Substitutions in a minibinder against RimI

The target is the ribosomal protein S18 acetylase RimI from Cruoricaptor ignavus.

Target sequence: MDFQKVKPENPALILEIFSAYSKTFPEEERRDEAQFSAILQNEKAAVFSIQGDFENIGYIVIWKLSDFYFIEHFEVYEKFRSKGFGSKILAKISDIFPKIILESEPSHLNKIAENRIKFYEKNGFKIIDKHYLQPSYRNDNHQVLLFLMANFSTENLDEIKDEIFRTVYSKTT

Starting binder: QDDFKGLSKPTDPESRVKRFAFQLKDAVQRGKLPDNFEDALKELKEQGEKHITDPEKRKKFEAFYKDLKKAAKEVRAEQAQ

Backbone model:
């Protein structure tokens, strides 16, 4: 499998990814179309299309922060799920970007969320904050309770969260 | 310059064909075909026929190539002389 950085000048690929993204993530947990397109021009961010045998199998939205990388969104398309692609992708990403932080739905929410936490734990991630409040993507005070997970030993959790909020969610604290 | 380095360079011929295929697809999707693009399409077809030997992968390659060639013709028509 290979990773293709999505270019702002490739509208067909952007549309393919955003179409899947907007169906997978509720409006309150994702960027709208304009916000998503803006990522493609942000030097701290990238969207990669993930490619298998002549098919796009998923995508990842990833940010380079001061001392770690942050995965904002990661999806294996439904057709390719439960075939081990998720673990292979995380292994490849971890080889390229050794320090990763991500958000995941709390394990007590439902079976899908529980299985997703177990999937990340199997891939070297640990929960580092069970009280993480994701800022709104909108101009409101909405917050979403998520678990924050990392594949490395973390210190100064408040500083980590402040940087995520400022850089990824454009929020001041 | 780009801190989001992709995977390491492919070392086997099949992986090189797959990367080449998606490079050509990206060019078509961006609508920016160089004058020699049809030569690149011929090279992709030749390399695919040579190195994609698994029957199931061969079917995927042939479908990909057919769609890519069709899309390139459409871009050329939009560039119309």
């Amino acid at each position: 499998m290979d990773f293709q950085k999505v270019k702002p000048e490739n509208p067909a690929l952007i549309l393919e990814i955003f179409s899947a993204y907007s169906k997978t993530f509720p409006e309150e947990e994702r960027r709208d179309e304009a916000q998503f397109s803006a990522i493609l021009q942000n030097e701290k961010a990238a969207v990669f299309s993930i490619q298998g045998d002549f098919e796009n199998i998923g995508y990842i939205v990833i940010w380079k922060l001061s001392d770690f990388y942050f995965i904002e969104h990661f999806e294996v398309y439904e057709k390719f799920r439960s075939k081990g692609f998720g673990s292979k992708i995380l292994a490849k990403i971890s080889d390229i970007f050794p320090k990763i932080i991500l958000e995941s739905e709390p394990s007590h929410l439902n079976k899908i969320a529980e299985n997703r936490i177990k999937f990340y734990e199997k891939n070297g991630f640990k929960i580092i904050d069970k009280h993480y409040l994701q800022p709104s993507y909108r101009n409101d005070n909405h917050q979403v309770l998520l678990f924050l997970m990392a594949n490395f030993s973390t210190e100064n959790l408040d500083e980590i969260k402040d940087e995520i909020f400022r850089t990824v969610y454009s929020k001041t604290t | 310059q780009d801190d989001f380095k992709g995977l390491s360079k492919p070392t086997d011929p099949e992986s090189r064909v797959k990367r080449f295929a998606f490079q050509l697809k990206d060019a078509v999707q961006r609508g920016k075909l160089p004058d020699n693009f049809e030569d690149a399409l011929k090279e992709l077809k030749e390399q695919g026929e040579k190195h994609i030997t698994d029957p199931e992968k061969r079917k995927k390659f042939e479908a990909f190539y057919k769609d890519l060639k069709k899309a390139a013709k459409e871009v050329r028509a939009e560039q119309a002389q």

All structures here, and all verdicts on whether binding rises, falls or holds, are computed rather than measured.

Problem 1. The starting binder is the first parent, the design to beat. How does it fare with F4M and L7V in its N-terminal loop, plus K25V and R30K in helix 1?

Solution. The candidate ranks lower, with no reliable pose. In the parent, F4 fills a pocket lined by target A45, A46, F48, I62, Y69 and F97, while L7 rests on target F3 and I96. Losing the ring and shortening the leucine may loosen this hydrophobic anchor.

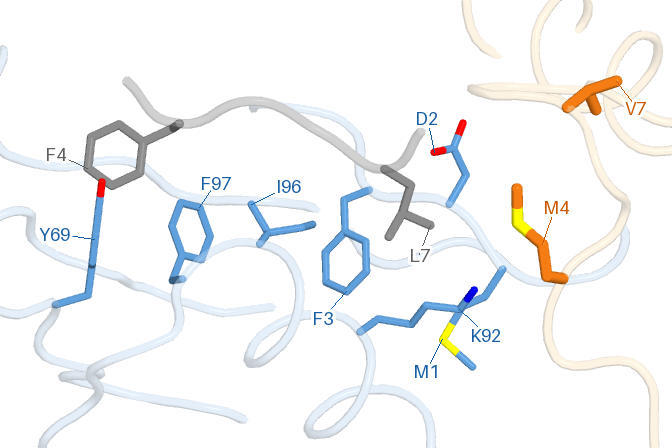
F4M and L7V near target F3, Y69, I96 and F97, with old side chains gray, new ones orange and target residues blue. The close-ups each come from a single predicted structure, whose polar contacts are dashed; the discussion ignores those that don't recur across predictions.

Problem 2. What follows from the loop substitutions S8N and K32I, with F20L and F22Y in helix 1?

Solution. Predicted affinity is lower, and the pose is uncertain. Of these binder residues, only F22 has steady contacts in the parent, with target Q51, F54 and E55. The others could act through the fold.

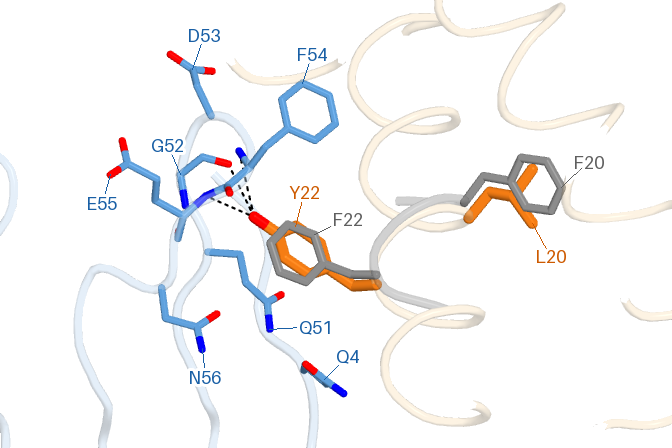
F22Y and F20L near target Q51, F54 and E55.

Problem 3. Suppose F22Y comes with D2F and R19Y instead?

Solution. The candidate ranks about level, so the parent stays. Binder F2 enters the pocket by target I62, Y69 and F97, and Y22 hydrogen-bonds to the backbone of target G52, F54 and E55. However, binder positions 2, 3 and 19 lose salt bridges to target K5, K64 and D2, respectively. Gains and losses may cancel.

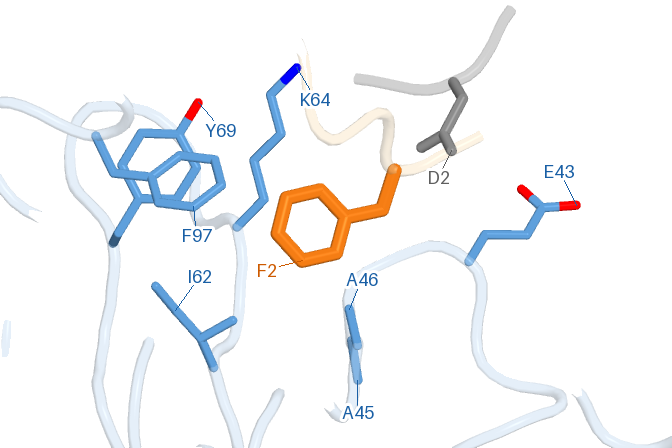
D2F near target I62, Y69 and F97.

Problem 4. What do D2S, F4I and F22G do?

Solution. The candidate underperforms in silico and cannot be placed confidently. It gives up the binder's rings in the pocket and against target F54, along with the salt bridge to target K5. Any of these losses could matter.

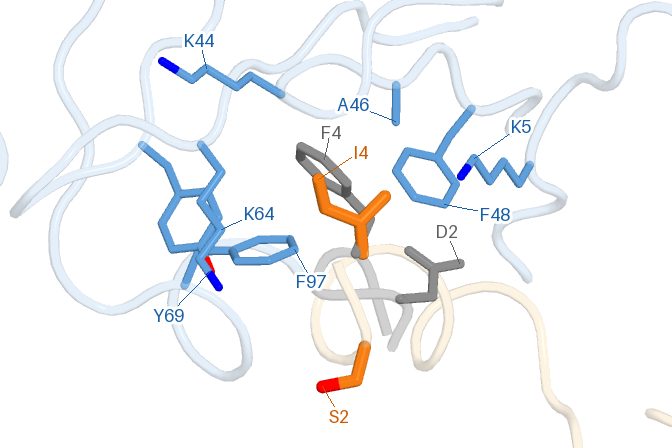
F4I and D2S near target K5, F48 and Y69.

Problem 5. How do the loop substitutions K5R, L7A and I52V compare with the parent?

Solution. Binding is less likely, by the model, and no dependable pose emerges. Binder K5 has no steady partner, but L7 covers target F3 and I96, and I52 touches target F54. Trimming both probably buries less hydrophobic surface.

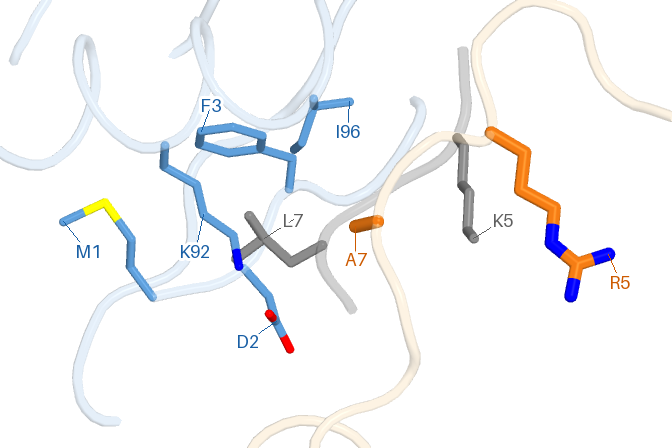
L7A and K5R near target F3 and I96.

Problem 6. What happens when helix 1 takes R19E, F22N and D26S?

Solution. The modelled interface deteriorates, leaving the pose unresolved. In the parent, R19 pairs with target D2, while D26 pairs with target K7 and hydrogen-bonds to target Q4 and N10. Reversing one charge and removing the other plausibly breaks these links, and binder position 22 also loses its ring.

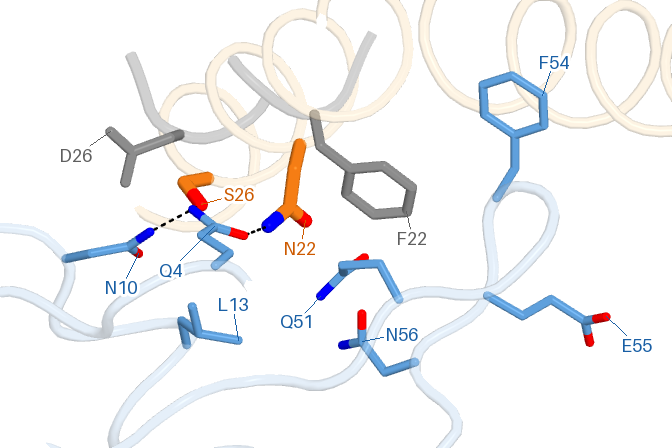
F22N and D26S near target Q4, N10 and F54.

Problem 7. What is the effect of F4W with F22Y?

Solution. The pair ranks lower, without a trustworthy pose. Both enlarge aromatic side chains, one in the pocket and one beside target F54, but the contacts do not reveal which is responsible.

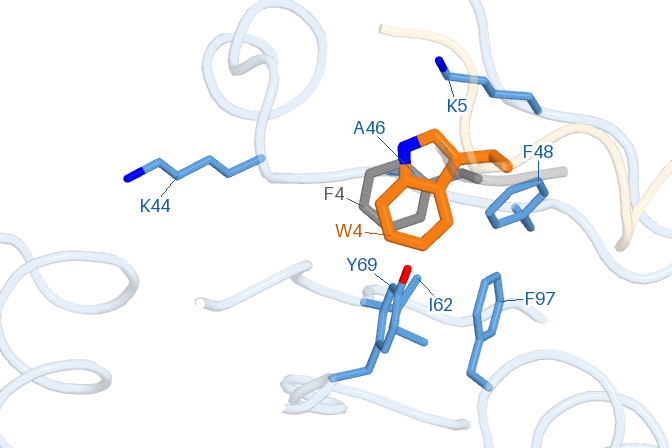
F4W near target F48, I62, Y69 and F97.

Problem 8. How does the binder respond to L7F and V17I, with K57E and F64S in helix 3?

Solution. Predicted affinity falls, and the model settles on no pose. Binder K57 lies against target D53, which a glutamate would probably repel. Serine also removes the ring that binder F64 lays on target F54. The other two substitutions cannot be judged separately.

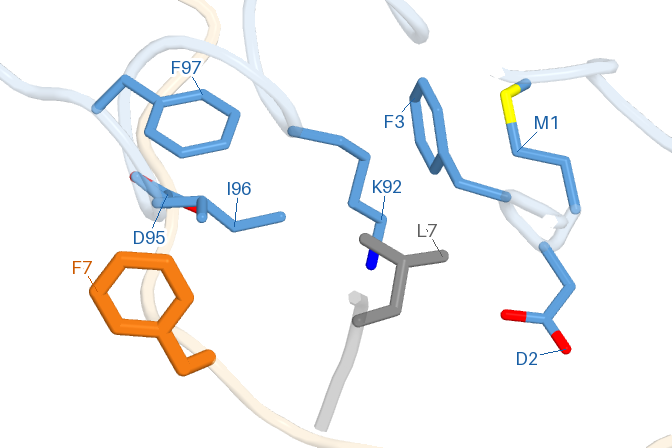
L7F near target F3, I96 and F97.

Problem 9. What does F22Y do alone?

Solution. It underperforms in silico, with no confident placement. The added hydroxyl is thus unfavorable in this parent, despite its hydrogen bonds in candidate 3. The contacts do not explain why.

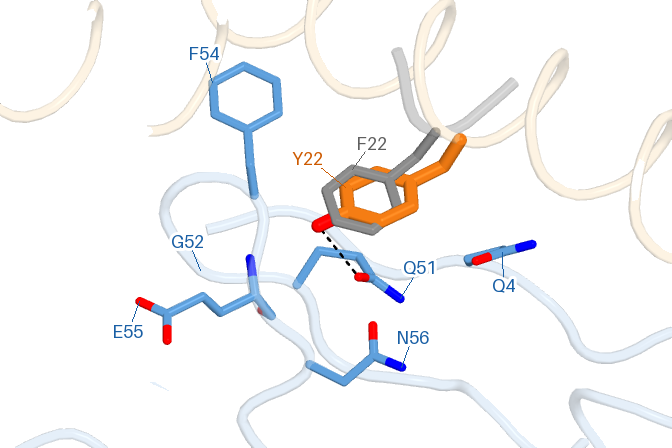
F22Y near target Q51, F54 and E55.

Problem 10. Where do D2L, K5R and F61A rank?

Solution. They rank below the parent, and the pose is unreliable. Leucine cannot keep the salt bridge to target K5. In helix 3, alanine removes a ring that touches target F54 and may also support the binder's core.

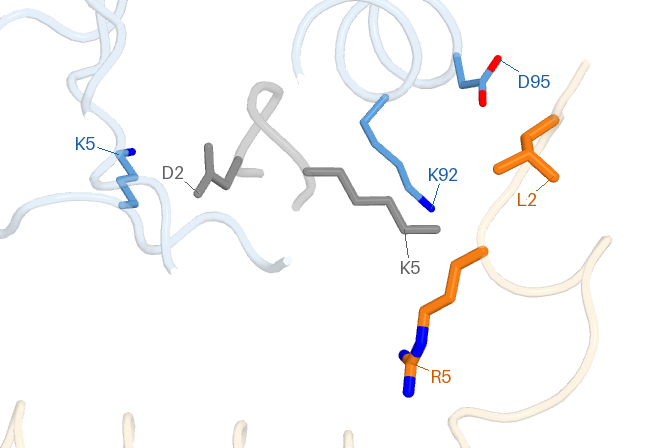
K5R and D2L near target K5, K92 and D95.

Problem 11. What about K5P, F22A and F61I?

Solution. This candidate is less likely to bind, by the model, and lacks a firm pose. Binder F22 and F61 both meet target F54, so replacing them probably erodes its aromatic surroundings. Proline may also constrain the binder's loop.

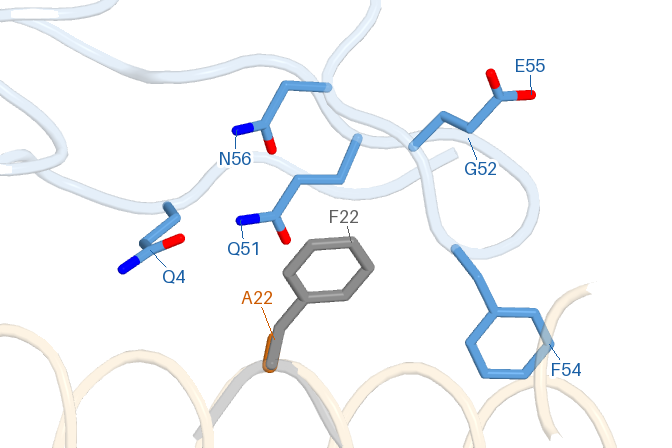
F22A near target Q51, F54 and E55.

Problem 12. How does F4W fare alongside S8A, F20M and, in helix 2, K45R?

Solution. The candidate outperforms the parent in silico and replaces it. Binder W4 occupies the pocket and reaches target W63 and K64, while V17 now settles against target F54. Binder A8 only grazes target K92, and M20 and R45 have no steady partners. Fuller pocket filling is a plausible cause, though F4W is not isolated and ranks lower with F22Y in candidate 7.

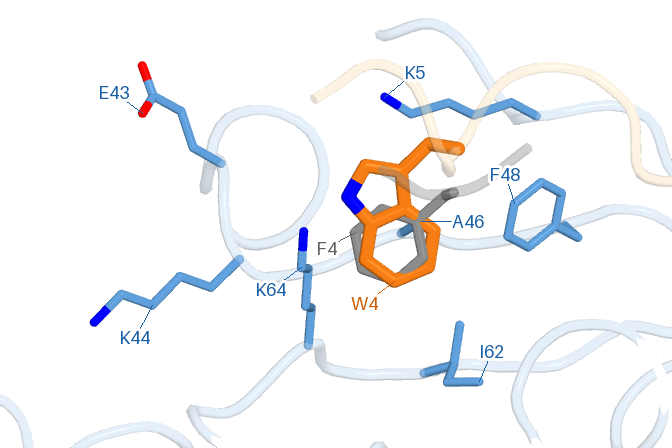
F4W near target F48, I62 and K64.

Problem 13. What do K57Y and F64M in helix 3 do to this parent?

Solution. Predicted affinity is far lower, with no credible pose. The binder loses a positive charge beside target D53 and a ring against target F54. Candidate 8 also alters both positions, suggesting that at least one is important.

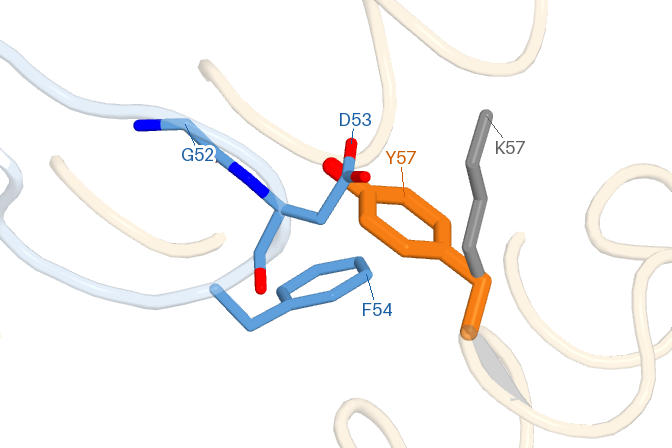
K57Y near target G52, D53 and F54.

Problem 14. What results from pairing D3A with F22Y?

Solution. The modelled interface improves, and both are carried forward. Binder Y22 stays against target Q51 and F54 and hydrogen-bonds to the backbone of target F54 and E55. Binder A3 gives up the salt bridge to target K64, and V17 loses its packing on target F54. Given candidate 9, tyrosine's value may depend on the rest of the binder, or the gain may come from D3A.

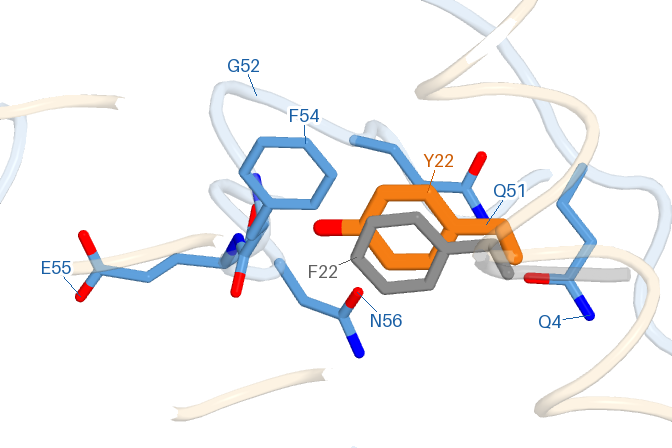
F22Y near target Q51, F54 and E55.

Problem 15. How do D2N and R30H affect the result?

Solution. The candidate ranks far lower and has no secure pose. Binder D2 has no steady contact in this parent, whereas R30 lies along target K7, E9 and N10. Shorter, mostly neutral histidine may lose that packing, outweighing any relief of repulsion from target K7, though D2N could contribute.

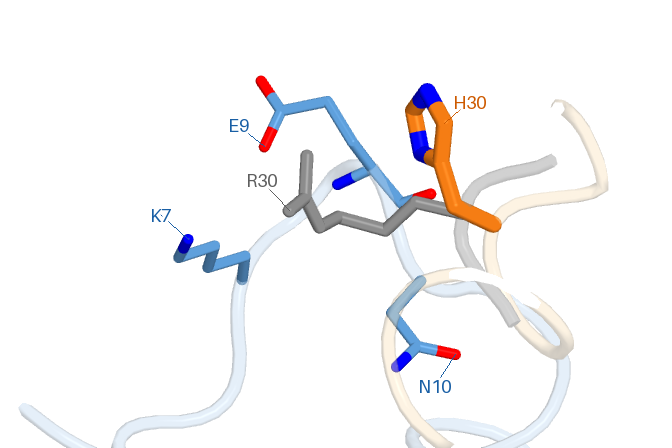
R30H near target K7, E9 and N10.

Problem 16. What does D2G do alone?

Solution. Predicted affinity is higher, and this becomes the parent. Neither residue contacts the target steadily, but binder W4 gains packing on target K44 and a hydrogen bond to the backbone of target E43. Binder K60 gains packing on target E55, while L7 loses target F48. Glycine's flexibility may help the loop seat its tryptophan.

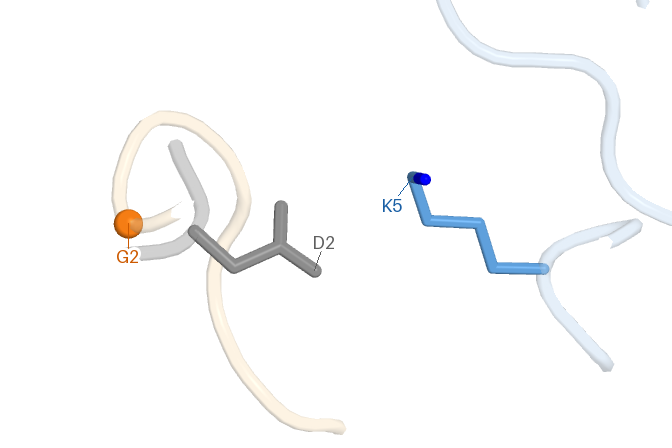
D2G near target K5.

Problem 17. What comes of G6E in the loop, with E14K and S15E in helix 1?

Solution. The candidate ranks higher, and all three are kept. E14K removes a negative charge near target D53, which now forms a salt bridge with binder K57. Binder E6 and K14 have no steady partners, E15 merely brushes target M1, and K60 loses its packing on target E55. Relieved repulsion is a reasonable explanation, though no substitution is isolated.

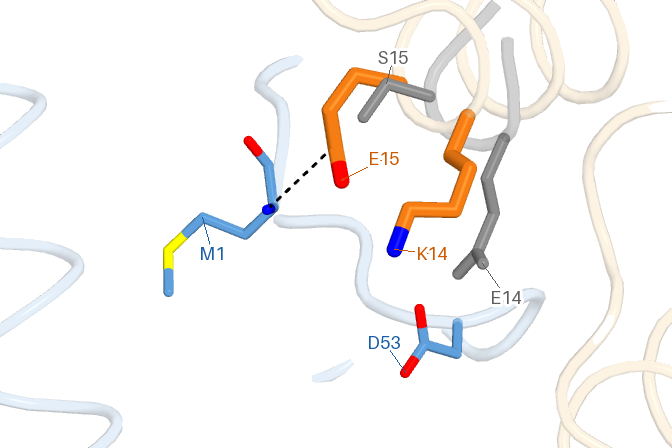
E14K and S15E near target M1 and D53.

Candidate 17 is the best design overall, ranking far above the start with a confidently predicted interface. It carries D2G, D3A, F4W, G6E, S8A, E14K, S15E, F20M, F22Y and K45R.

Final binder: QGAWKELAKPTDPKERVKRMAYQLKDAVQRGKLPDNFEDALKELREQGEKHITDPEKRKKFEAFYKDLKKAAKEVRAEQAQ

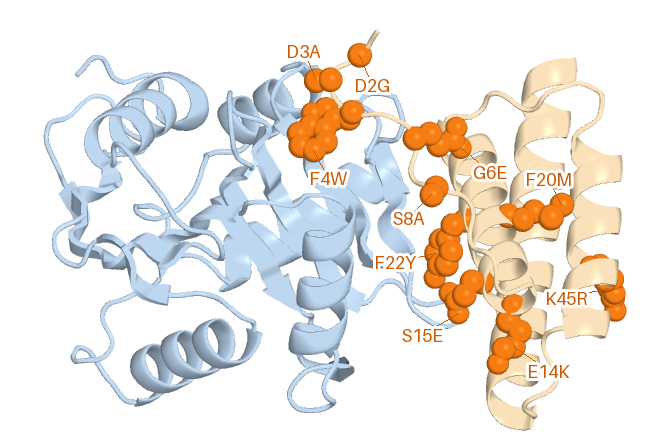
The final complex, with the target pale blue, the binder pale orange and side chains that differ from the start as orange spheres.

The predictions favor two hydrophobic anchors. One is a large aromatic at binder position 4, tryptophan in the best design, filling the pocket around target F48, I62, Y69 and F97. Small residues precede it, and binder L7 covers target F3 and I96. The other surrounds target F54 with binder A21, I52, F61, F64 and an aromatic at position 22, where tyrosine appears to suit only some backgrounds.

Around these anchors, the model favors complementary polar groups. Binder K18, K57 and K60 meet target D53 and E55, and binder R19 pairs with target D2. Binder D26, Q29 and R30 engage the target's stretch from Q4 to A12. The predictions argue against shrinking the anchoring side chains, replacing R30, or placing acids near target D53, although most of this evidence comes from substitutions made together.